# Antibody substitutions against a polyketide cyclase

The target is a polyketide cyclase from Propionibacteriaceae.

Target sequence: MTTETTEQLATTRTITASAEDIFAVLADPGQHGAIDGTGWVGAQRSAGTLHAVGDVFEMDMYHVNAGGAYVMRNQVIALDRPRTIGWLPIGQGPDGQWAPGGWIWRYDLEPVEGGTQVTLTYDWSQVPQFLRDQIPFPPFPISHLENSLANLERLVTR

Starting antibody Fv, numbered sequentially along each chain: VH: QVQLVQSGAEVKKPGSSVKVSCKASGYNFSESAIHWVRQAPGQGLEWMGVIYIWSDKTDYNQRFKGRVTITADESTSTAYMELSSLRSEDTAVYYCARPDYIIGPLVYWGQGTLVTVSS VL: DIVMTQTPLSLSVTPGQPASISCRSSRSVVNYFGNTVLHWYLQKPGQSPQLLIYKVSNRNIGVPDRFSGSGSGTDFTLKISRVEAEDVGVYYCSQGVDKPPTFGQGTKLEIK

The predicted pose of the binder on its target:
């Protein structure tokens, strides 16, 4: 018998833009700083857009929950243009080794009449105990996800 | 201006319970955490636990073995710490404190509440 | 639990002279993100603790620049370049990387 956890936050917003236009913004990490509802996400460290599972993008980050400034290496774990994009953040620990944190971000885009239904999910069900000892999961309220979708709407409808 | 104001001093008998309040003002109570730290007379600081207000989740120092309960009331912006089965070594000043956001250094401290446990 | 060990536990300083306080952690206080979660607090007589230095070397707002923090790994130092009368109190180092957060024993600073 498999026991599943429900350790996730999710929110949905209908945006008056095509799934393709929304996906193009999400697949461009240079725009992630403008999407992020908390100010955690800064500049993309390397150029490029996302095309496939396994693609990696690095972001300058700042948050007090992380102890301040840090770099996050993100690996794309889901990409089905224009309906799905998701990634696994990978941190660099004190020994300089990159290791996944175990939480994921995922966007799912469903075309509907008059726009696109966008769902943002933050899932921490696979976070190992040592990180749970360092970070309160979830590290933010649902309003951070809601702000990200509001920001995404502003970017794609301007 | 962030302010944490605690309830007044208490004198308790061994085996009883105490509930200390911490009223917060000057910020969005729901978006931060409240920690509890105690200090026995002439001793150092000892972390007791935390409540993350937005999720109502708590973490406790295992040294208290389930004797501590931390709660919050968002409608009054007040956190509470209850310590049960009091012993004489629980005589201490009890502080509430919070970081600037969720975790990090404890930037804002309450004035402290002296709890004296004596027979 | 991460044990924080301070030395000295007490020190008496002539006004205008420097002071130095050591803090050693029983293991790394660097978090998953590579940040060193080591803080210093001052508790003046009759007062609540107040944050002095966060993340090894960053002064909290209003803290004079005669206070400085340094260190890495498990060894950290708080220095006061010129001790003044208002610096009297007990200094605590603290780690916030693992649960439970822990404090050093405290270093009492007195004026000779």
């Amino acid at each position: 018998m498999t026991t599943e956890t429900t350790e996730q936050l999710a929110t949905t917003r209908t945006i008056t833009a095509s799934a393709e236009d929304i996906f193009a913004v999400l697949a461009d990490p240079g725009q992630h700083g403008a999407i992020d509802g908390t100010g955690w996400v800064g500049a993309q460290r390397s150029a490029g857009t996302l095309h496939a599972v396994g693609d990696v993008f690095e972001m300058d980050m700042y948050h007090v929950n992380a102890g301040g400034a840090y770099v996050m290496r993100n690996q794309v774990i889901a990409l089905d243009r224009p309906r799905t994009i998701g990634w696994l953040p990978i941190g660099q620990g004190p020994d300089g080794q990159w290791a996944p944190g175990g939480w994921i971000w995922r966007y799912d885009l469903e075309p509907v009449e008059g726009g696109t239904q966008v769902t943002l999910t933050y899932d921490w069900s696979q976070v190992p105990q040592f990180l749970r000892d360092q970070i309160p999961f979830p590290p933010f309220p649902i309003s951070h996800l809601e702000n990200s979708l509001a920001n995404l709407e502003r970017l794609v409808t301007r | 201006q962030v302010q944490l104001v605690q309830s007044g001093a208490e004198v308790k008998k061994p085996g009883s319970s105490v509930k200390v309040s911490c009223k917060a003002s000057g910020y969005n109570f729901s978006e931060s955490a409240i920690h509890w730290v105690r200090q026995a007379p002439g001793q150092g600081l000892e972390w007791m636990g935390v409540i993350y207000i937005w999720s109502d989740k708590t973490d406790y120092n295992q040294r208290f073995k389930g004797r501590v309960t931390i709660t919050a009331d968002e409608s009054t912006s007040t956190a509470y710490m209850e310590l049960s089965s009091l012993r004489s070594e629980d005589t201490a000043v009890y502080y509430c404190a919070r970081p600037d956001y969720i975790i990090g250094p404890l930037v804002y401290w309450g004035q402290g509440t002296l709890v004296t446990v004596s027979s | 639990d991460i044990v924080m060990t301070q030395t000295p536990l007490s020190l008496s300083v002539t006004p205008g002279q420097p002071a130095s306080i050591s803090c050693r952690s029983s293991r790394s206080v660097v978090n998953y993100f590579g940040n060193t979660v080591l803080h210093w607090y001052l508790q003046k007589p009759g007062q609540s603790p107040q944050l002095l230095i966060y993340k090894v070397s960053n002064r909290n707002i209003g803290v004079p620049d005669r206070f400085s923090g340094s260190g890495s790994g498990t060894d950290f130092t708080l220095k006061i370049s010129r001790v003044e009368a208002e610096d009297v109190g007990v200094y605590y180092c603290s780690q916030g990387v693992d649960k439970p957060p822990t404090f050093g024993q405290g270093t009492k600073l007195e004026i000779k």

All structures and binding effects described here are computed predictions, not measurements.

## 1. Light-chain Y32L

Q: What happens to binding of the target when the antibody carries light-chain Y32L?

A: Binding is predicted to deteriorate sharply. In CDR-L1, the tyrosine hydrogen-bonds to the backbone of target G91, A99 and G101 and nestles against target W103, F130 and L131. With leucine, the antibody cannot be placed reliably on the target. Leucine is hydrophobic but lacks the ring and hydroxyl, which probably both suit this partly polar pocket. The starting design remains the incumbent, the best design so far.

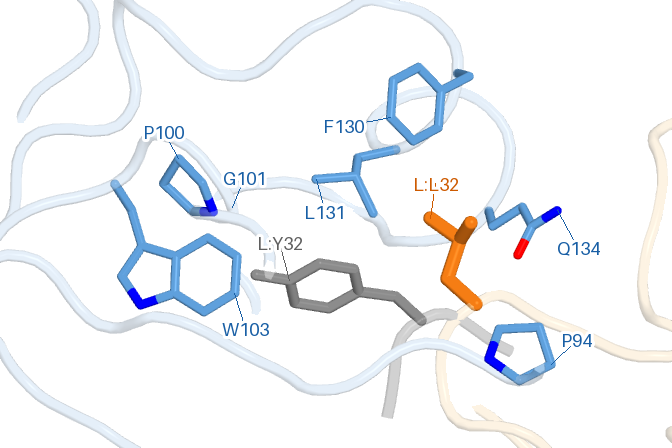
Light-chain Y32L near target G101, W103, F130 and L131, with the old side chain gray, the new one orange and target residues blue. Each close-up shows one of several predicted models, with close polar atoms joined by dashes; the text goes by what most predictions agree on, which may be fewer bonds.

## 2. Light-chain K99N

Q: Would the antibody bind better or worse after light-chain K99N?

A: Neither: predicted binding is similar. The CDR-L3 lysine rests against target D133, and their backbones share a hydrogen bond. Asparagine gives up the packing but keeps the bond, suggesting that the lysine side chain adds little. The incumbent stays.

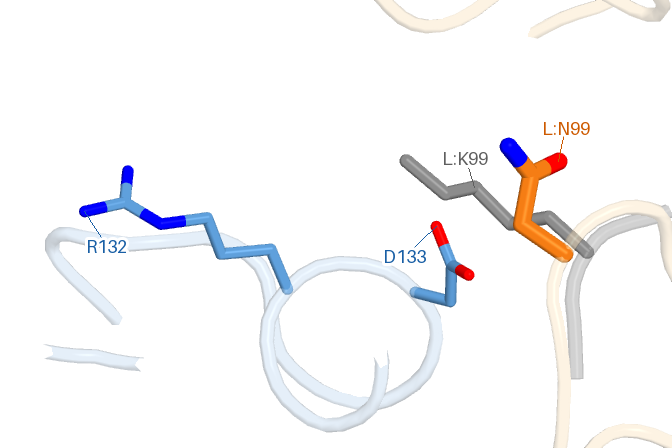
Light-chain K99N beside target R132 and D133.

## 3. Heavy-chain Y52F and light-chain Y32R

Q: Imagine a candidate that differs from the incumbent only by heavy-chain Y52F and light-chain Y32R. How would its affinity compare?

A: Its predicted affinity is much lower, and no trustworthy bound structure emerges. Heavy-chain Y52, in CDR-H2, lies against target P136, a contact that phenylalanine could plausibly keep. Arginine at light-chain 32 is the likelier problem, since it replaces a well-packed ring with a flexible, charged group, but the effects are not separated. Neither substitution is kept.

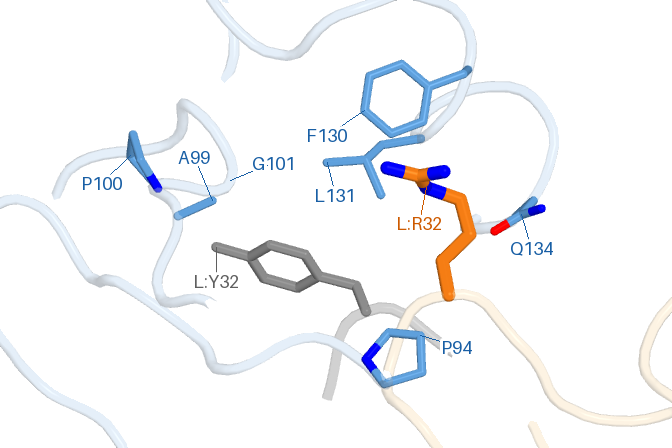
Light-chain Y32R among target A99, G101, F130 and L131.

## 4. Heavy-chain Y101F and light-chain V97Y

Q: Is the candidate with heavy-chain Y101F and light-chain V97Y better than, worse than or the same as the incumbent?

A: Far worse in predicted binding. In the incumbent, heavy-chain Y101 in CDR-H3 touches target H63 and V64, while light-chain V97 in CDR-L3 touches target Q134. The candidate has no dependable binding geometry, so its contacts cannot explain the result. A bulky tyrosine may crowd the space that valine fits, though the lost heavy-chain hydroxyl could also matter. The incumbent stands.

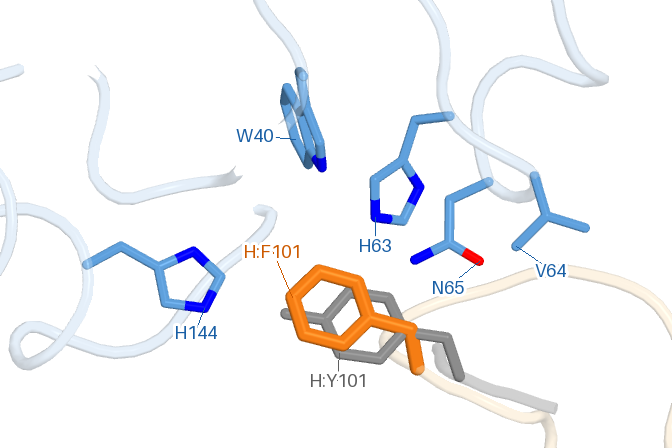
Heavy-chain Y101F near target H63, V64 and N65.

## 5. Heavy-chain I102L and light-chain K99R

Q: How would you characterise the effect of heavy-chain I102L with light-chain K99R on binding?

A: Strongly favourable: predicted binding improves greatly. In CDR-H3, isoleucine contacts target N65, P136 and P139, whereas the differently branched leucine meets target F140. In CDR-L3, arginine keeps the backbone bond with target D133 and adds a hydrogen bond to the backbone of target R132, plausibly through its long reach and hydrogen-donating tip. Heavy-chain S55 also settles against target P138. Neither substitution can be credited alone, and both enter the new incumbent.

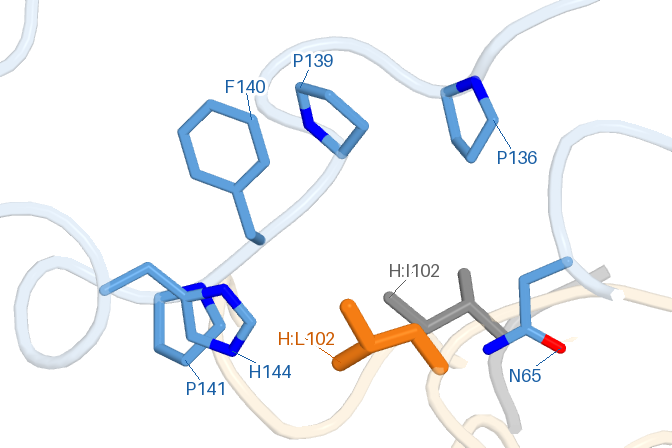
Heavy-chain I102L among target N65, P136, P139 and F140.

## 6. Light-chain F33S

Q: Does binding get worse or better with light-chain F33S?

A: Much worse, according to the prediction. This CDR-L1 phenylalanine sits in a hydrophobic cluster of target Y70, M72, W103 and I135. With serine, no convincing complex forms in the model, probably because a small polar side chain leaves that space unfilled. Phenylalanine stays.

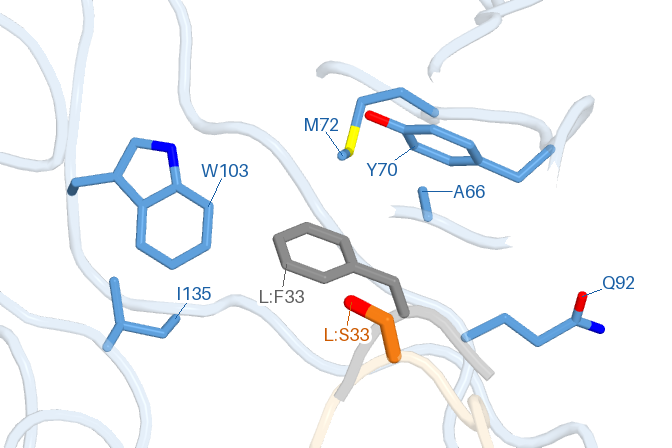
Light-chain F33S facing target Y70, M72, W103 and I135.

## 7. Heavy-chain W54Y

Q: What happens to binding when the antibody carries heavy-chain W54Y?

A: Binding is predicted to improve. The CDR-H2 tryptophan hydrogen-bonds to the backbone of target P138 and covers target P139, F140 and P141. Tyrosine keeps that bond, adds another to the backbone of target F140, and lies along target P138, F140 and P141.

Nearby, heavy-chain L102 trades target F140 for P136 and P139 and bonds through its backbone to target N65, while heavy-chain S55 leaves target P138. The smaller ring may let both antibody loops fit this proline-rich stretch more comfortably. The candidate becomes the incumbent.

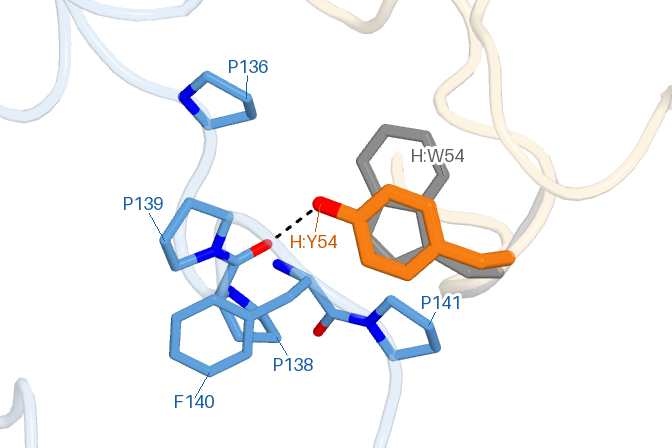
Heavy-chain W54Y along target P138, P139, F140 and P141.

## 8. Light-chain K55S

Q: Would the antibody bind better or worse after light-chain K55S?

A: Better, as modelled. The CDR-L2 lysine presses against target G67 and hydrogen-bonds to its backbone, and serine keeps only the bond. Elsewhere, heavy-chain E31 gains contact with target P141 and a hydrogen bond to target S143. Serine may offer the same polar link without the cost of confining a long, charged side chain. It is carried forward.

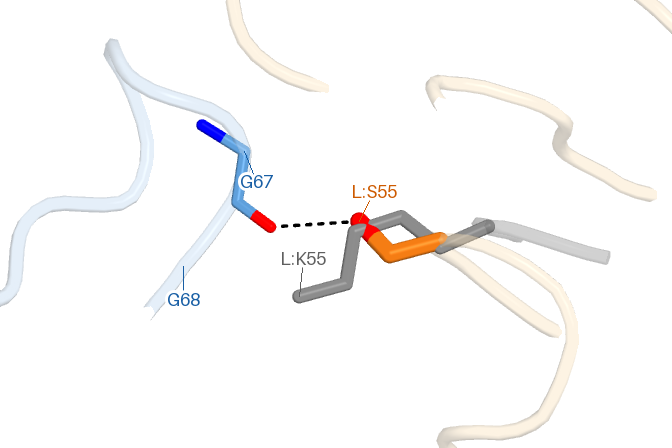
Light-chain K55S beside target G67 and G68.

## 9. Light-chain Y32Q

Q: Imagine the incumbent altered only by light-chain Y32Q. How would its affinity compare?

A: Expected affinity is far lower, and the bound arrangement becomes uncertain. Glutamine can form hydrogen bonds, but it has no broad ring to lay against target W103, F130 and L131. Together with the leucine result, this suggests that neither polarity nor hydrophobicity alone satisfies the pocket. The incumbent is unchanged.

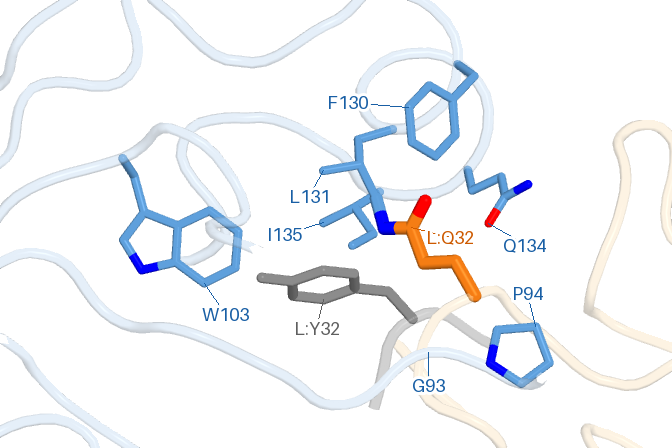
Light-chain Y32Q near target W103, F130, L131 and Q134.

## 10. Light-chain G96S and D98S

Q: Is the candidate with light-chain G96S and D98S better, worse or the same for binding?

A: Better, by prediction. In CDR-L3, position 96 makes no lasting target contact as either glycine or serine. Light-chain 98 exchanges a hydrogen bond to target Q134 for packing against target D133. Heavy-chain E31 loses its contacts with target P141 and S143, and light-chain N35 leaves target G68.

These contacts do not readily explain the gain. Removing a negative charge near target D133 might help, as might stiffening the loop by replacing glycine. Both substitutions join the incumbent.

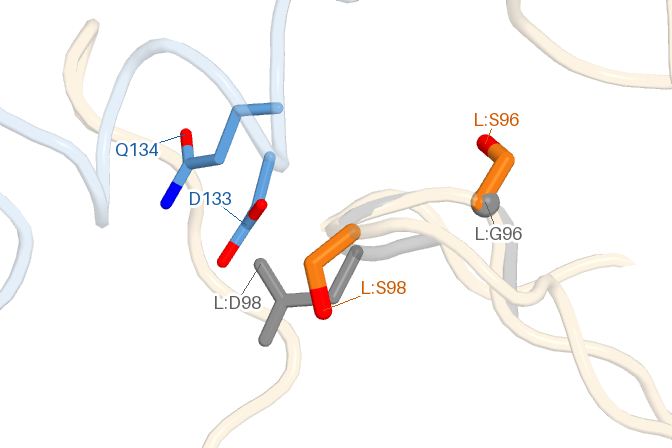
Light-chain G96S and D98S with target D133 and Q134.

## 11. Heavy-chain Y101W and light-chain N31Q

Q: How would you characterise the effect of heavy-chain Y101W with light-chain N31Q?

A: Strongly unfavourable: predicted binding suffers badly. In the incumbent, heavy-chain Y101 rests on target H63 and N65 and hydrogen-bonds to the backbone of target P139. Tryptophan extends the packing to target W40 and P139 but loses that bond. In CDR-L1, the longer glutamine loses asparagine's bond to the backbone of target A66 and only grazes the surface.

Despite some new contacts elsewhere, heavy-chain L102 also loses its bond to target N65, and light-chain Y32 and F33 lose hold of target G93 and I135, respectively. Either larger side chain could be unsettling its neighbours. Neither is adopted.

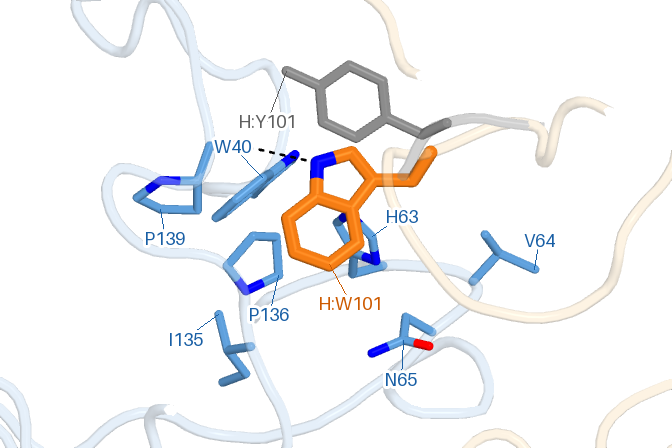
Heavy-chain Y101W among target W40, H63, N65 and P139.

## 12. Heavy-chain I103M and light-chain N31D

Q: Does binding get worse or better with heavy-chain I103M and light-chain N31D?

A: It is expected to get much worse. The CDR-H3 isoleucine contacts target N65 and P136, and its backbone bonds to that asparagine. Methionine lies against target I135 and P136 without the bond. Aspartate at light-chain 31 loses the link to target A66, probably because it cannot donate a hydrogen bond to a backbone carbonyl. Heavy-chain Y101 and L102 and light-chain Y32 lose hydrogen bonds too. Either substitution could be responsible, and the incumbent stays.

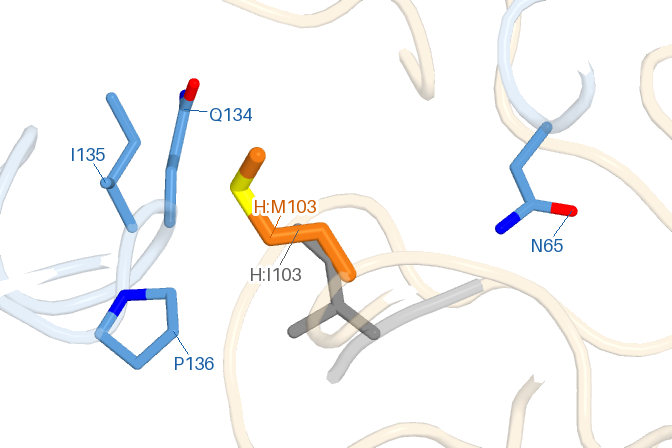
Heavy-chain I103M near target N65, I135 and P136.

## 13. Heavy-chain Y54T and light-chain N31I

Q: What happens to binding when the antibody carries heavy-chain Y54T and light-chain N31I?

A: Computed binding deteriorates steeply. Threonine reaches only target P141, giving up tyrosine's packing and hydrogen bonding along the rest of that loop. Isoleucine touches target A66 and Q134, but its side chain cannot hydrogen-bond. The incumbent's salt bridge between heavy-chain K57 and target E4 also disappears. Both substitutions plausibly contribute, and neither is kept.

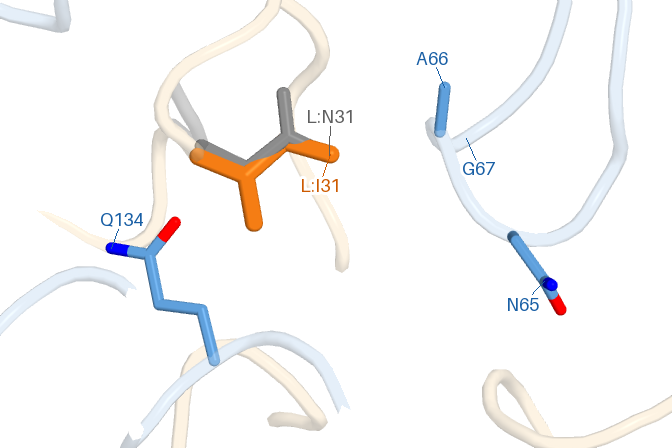
Light-chain N31I near target N65, A66, G67 and Q134.

## 14. Heavy-chain D100E and Y101F

Q: Would the antibody bind better or worse after heavy-chain D100E and Y101F?

A: Neither: modelled binding is about the same. In CDR-H3, the longer glutamate rests against target V64, which aspartate only brushes. Phenylalanine contacts target H63 and V64 but loses the bond to target P139, while heavy-chain I103 gains contact with target I135. Added packing may offset the lost bond. The result also casts suspicion on light-chain V97Y in candidate 4, although the backgrounds differ. The incumbent is retained.

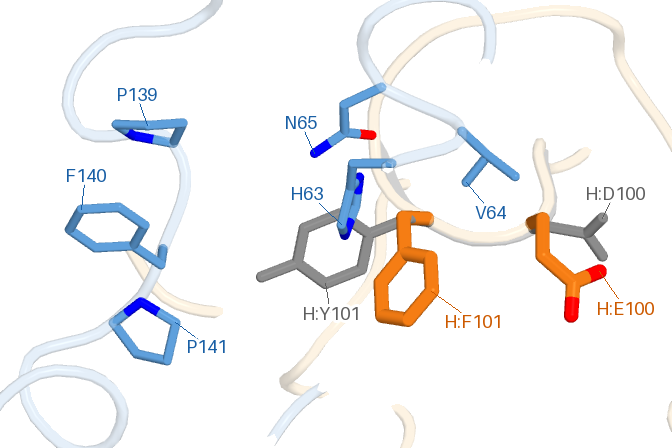
Heavy-chain D100E and Y101F near target H63, V64, N65 and P139.

## 15. Heavy-chain Y54T and light-chain Y32H

Q: Imagine a candidate differing from the incumbent only by heavy-chain Y54T and light-chain Y32H. How would its affinity compare?

A: Predicted affinity is much lower. Histidine still meets target G91, W103 and L131 and gains a backbone bond with target Q92, but it misses target F130 and loses tyrosine's bonds to target G91, G93, A99 and G101. Threonine again touches only target P141, and heavy-chain K57 again loses its salt bridge. Both replacements seem too short for their sites, though their shares of the loss are unknown. The incumbent stands.

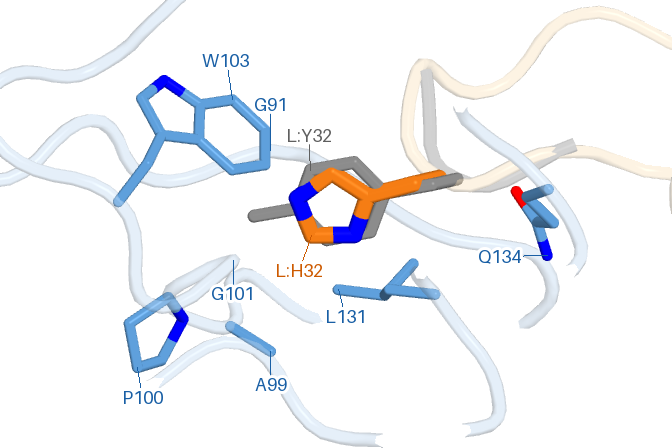
Light-chain Y32H among target G91, A99, G101, W103 and L131.

## 16. Light-chain G34S

Q: Is the light-chain G34S candidate better, worse or the same for binding?

A: About the same, as predicted. The CDR-L1 glycine hardly reaches target G93, whereas serine hydrogen-bonds to its backbone. The new bond may merely replace one with water, bringing little net gain. The substitution is not carried forward.

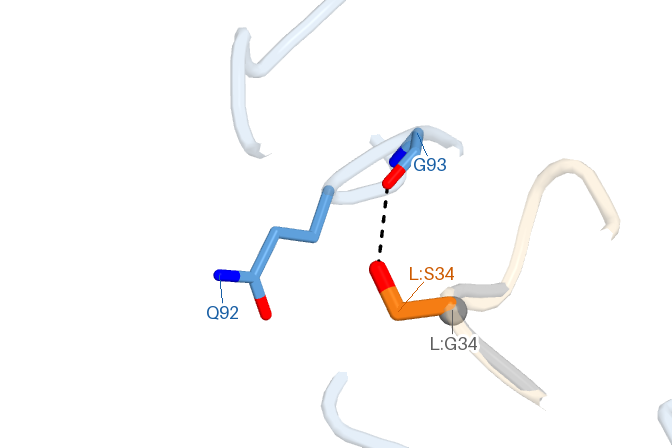
Light-chain G34S beside target Q92 and G93.

## The best design and what this target wants

The last incumbent is the best design overall, with far better predicted binding than the start. It carries heavy-chain W54Y and I102L and light-chain K55S, G96S, D98S and K99R.

Final sequence: VH: QVQLVQSGAEVKKPGSSVKVSCKASGYNFSESAIHWVRQAPGQGLEWMGVIYIYSDKTDYNQRFKGRVTITADESTSTAYMELSSLRSEDTAVYYCARPDYLIGPLVYWGQGTLVTVSS VL: DIVMTQTPLSLSVTPGQPASISCRSSRSVVNYFGNTVLHWYLQKPGQSPQLLIYSVSNRNIGVPDRFSGSGSGTDFTLKISRVEAEDVGVYYCSQSVSRPPTFGQGTKLEIK

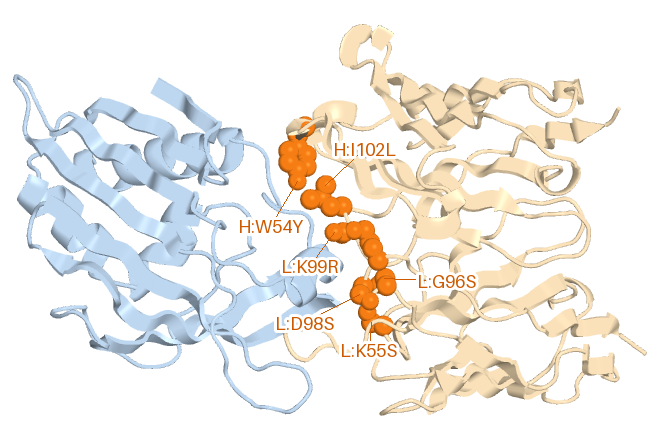
The whole final complex, with the target pale blue, the antibody pale orange and side chains that differ from the start as orange spheres.

The predictions favour an aromatic anchor in CDR-L1. Light-chain Y32 combines ring packing with hydrogen bonds to the target backbone, and light-chain F33 fills the neighbouring hydrophobic cluster. Light-chain N31 appears to suit target A66 as a short hydrogen-bond donor, although it is only ever replaced alongside another substitution.

Along the target's proline-rich loop, the favoured design has tyrosine at heavy-chain 54, supported by heavy-chain Y52 and K57. Heavy-chain Y101 and the aliphatic L102 and I103 bridge that loop and target N65. The predictions also favour a small polar serine at light-chain 55, serines at light-chain 96 and 98 as a pair, and light-chain R99 together with heavy-chain L102.

They argue against removing the anchoring rings, and against combinations that sacrifice hydrogen bonds around target N65, A66, P138 and P139, even when these add packing.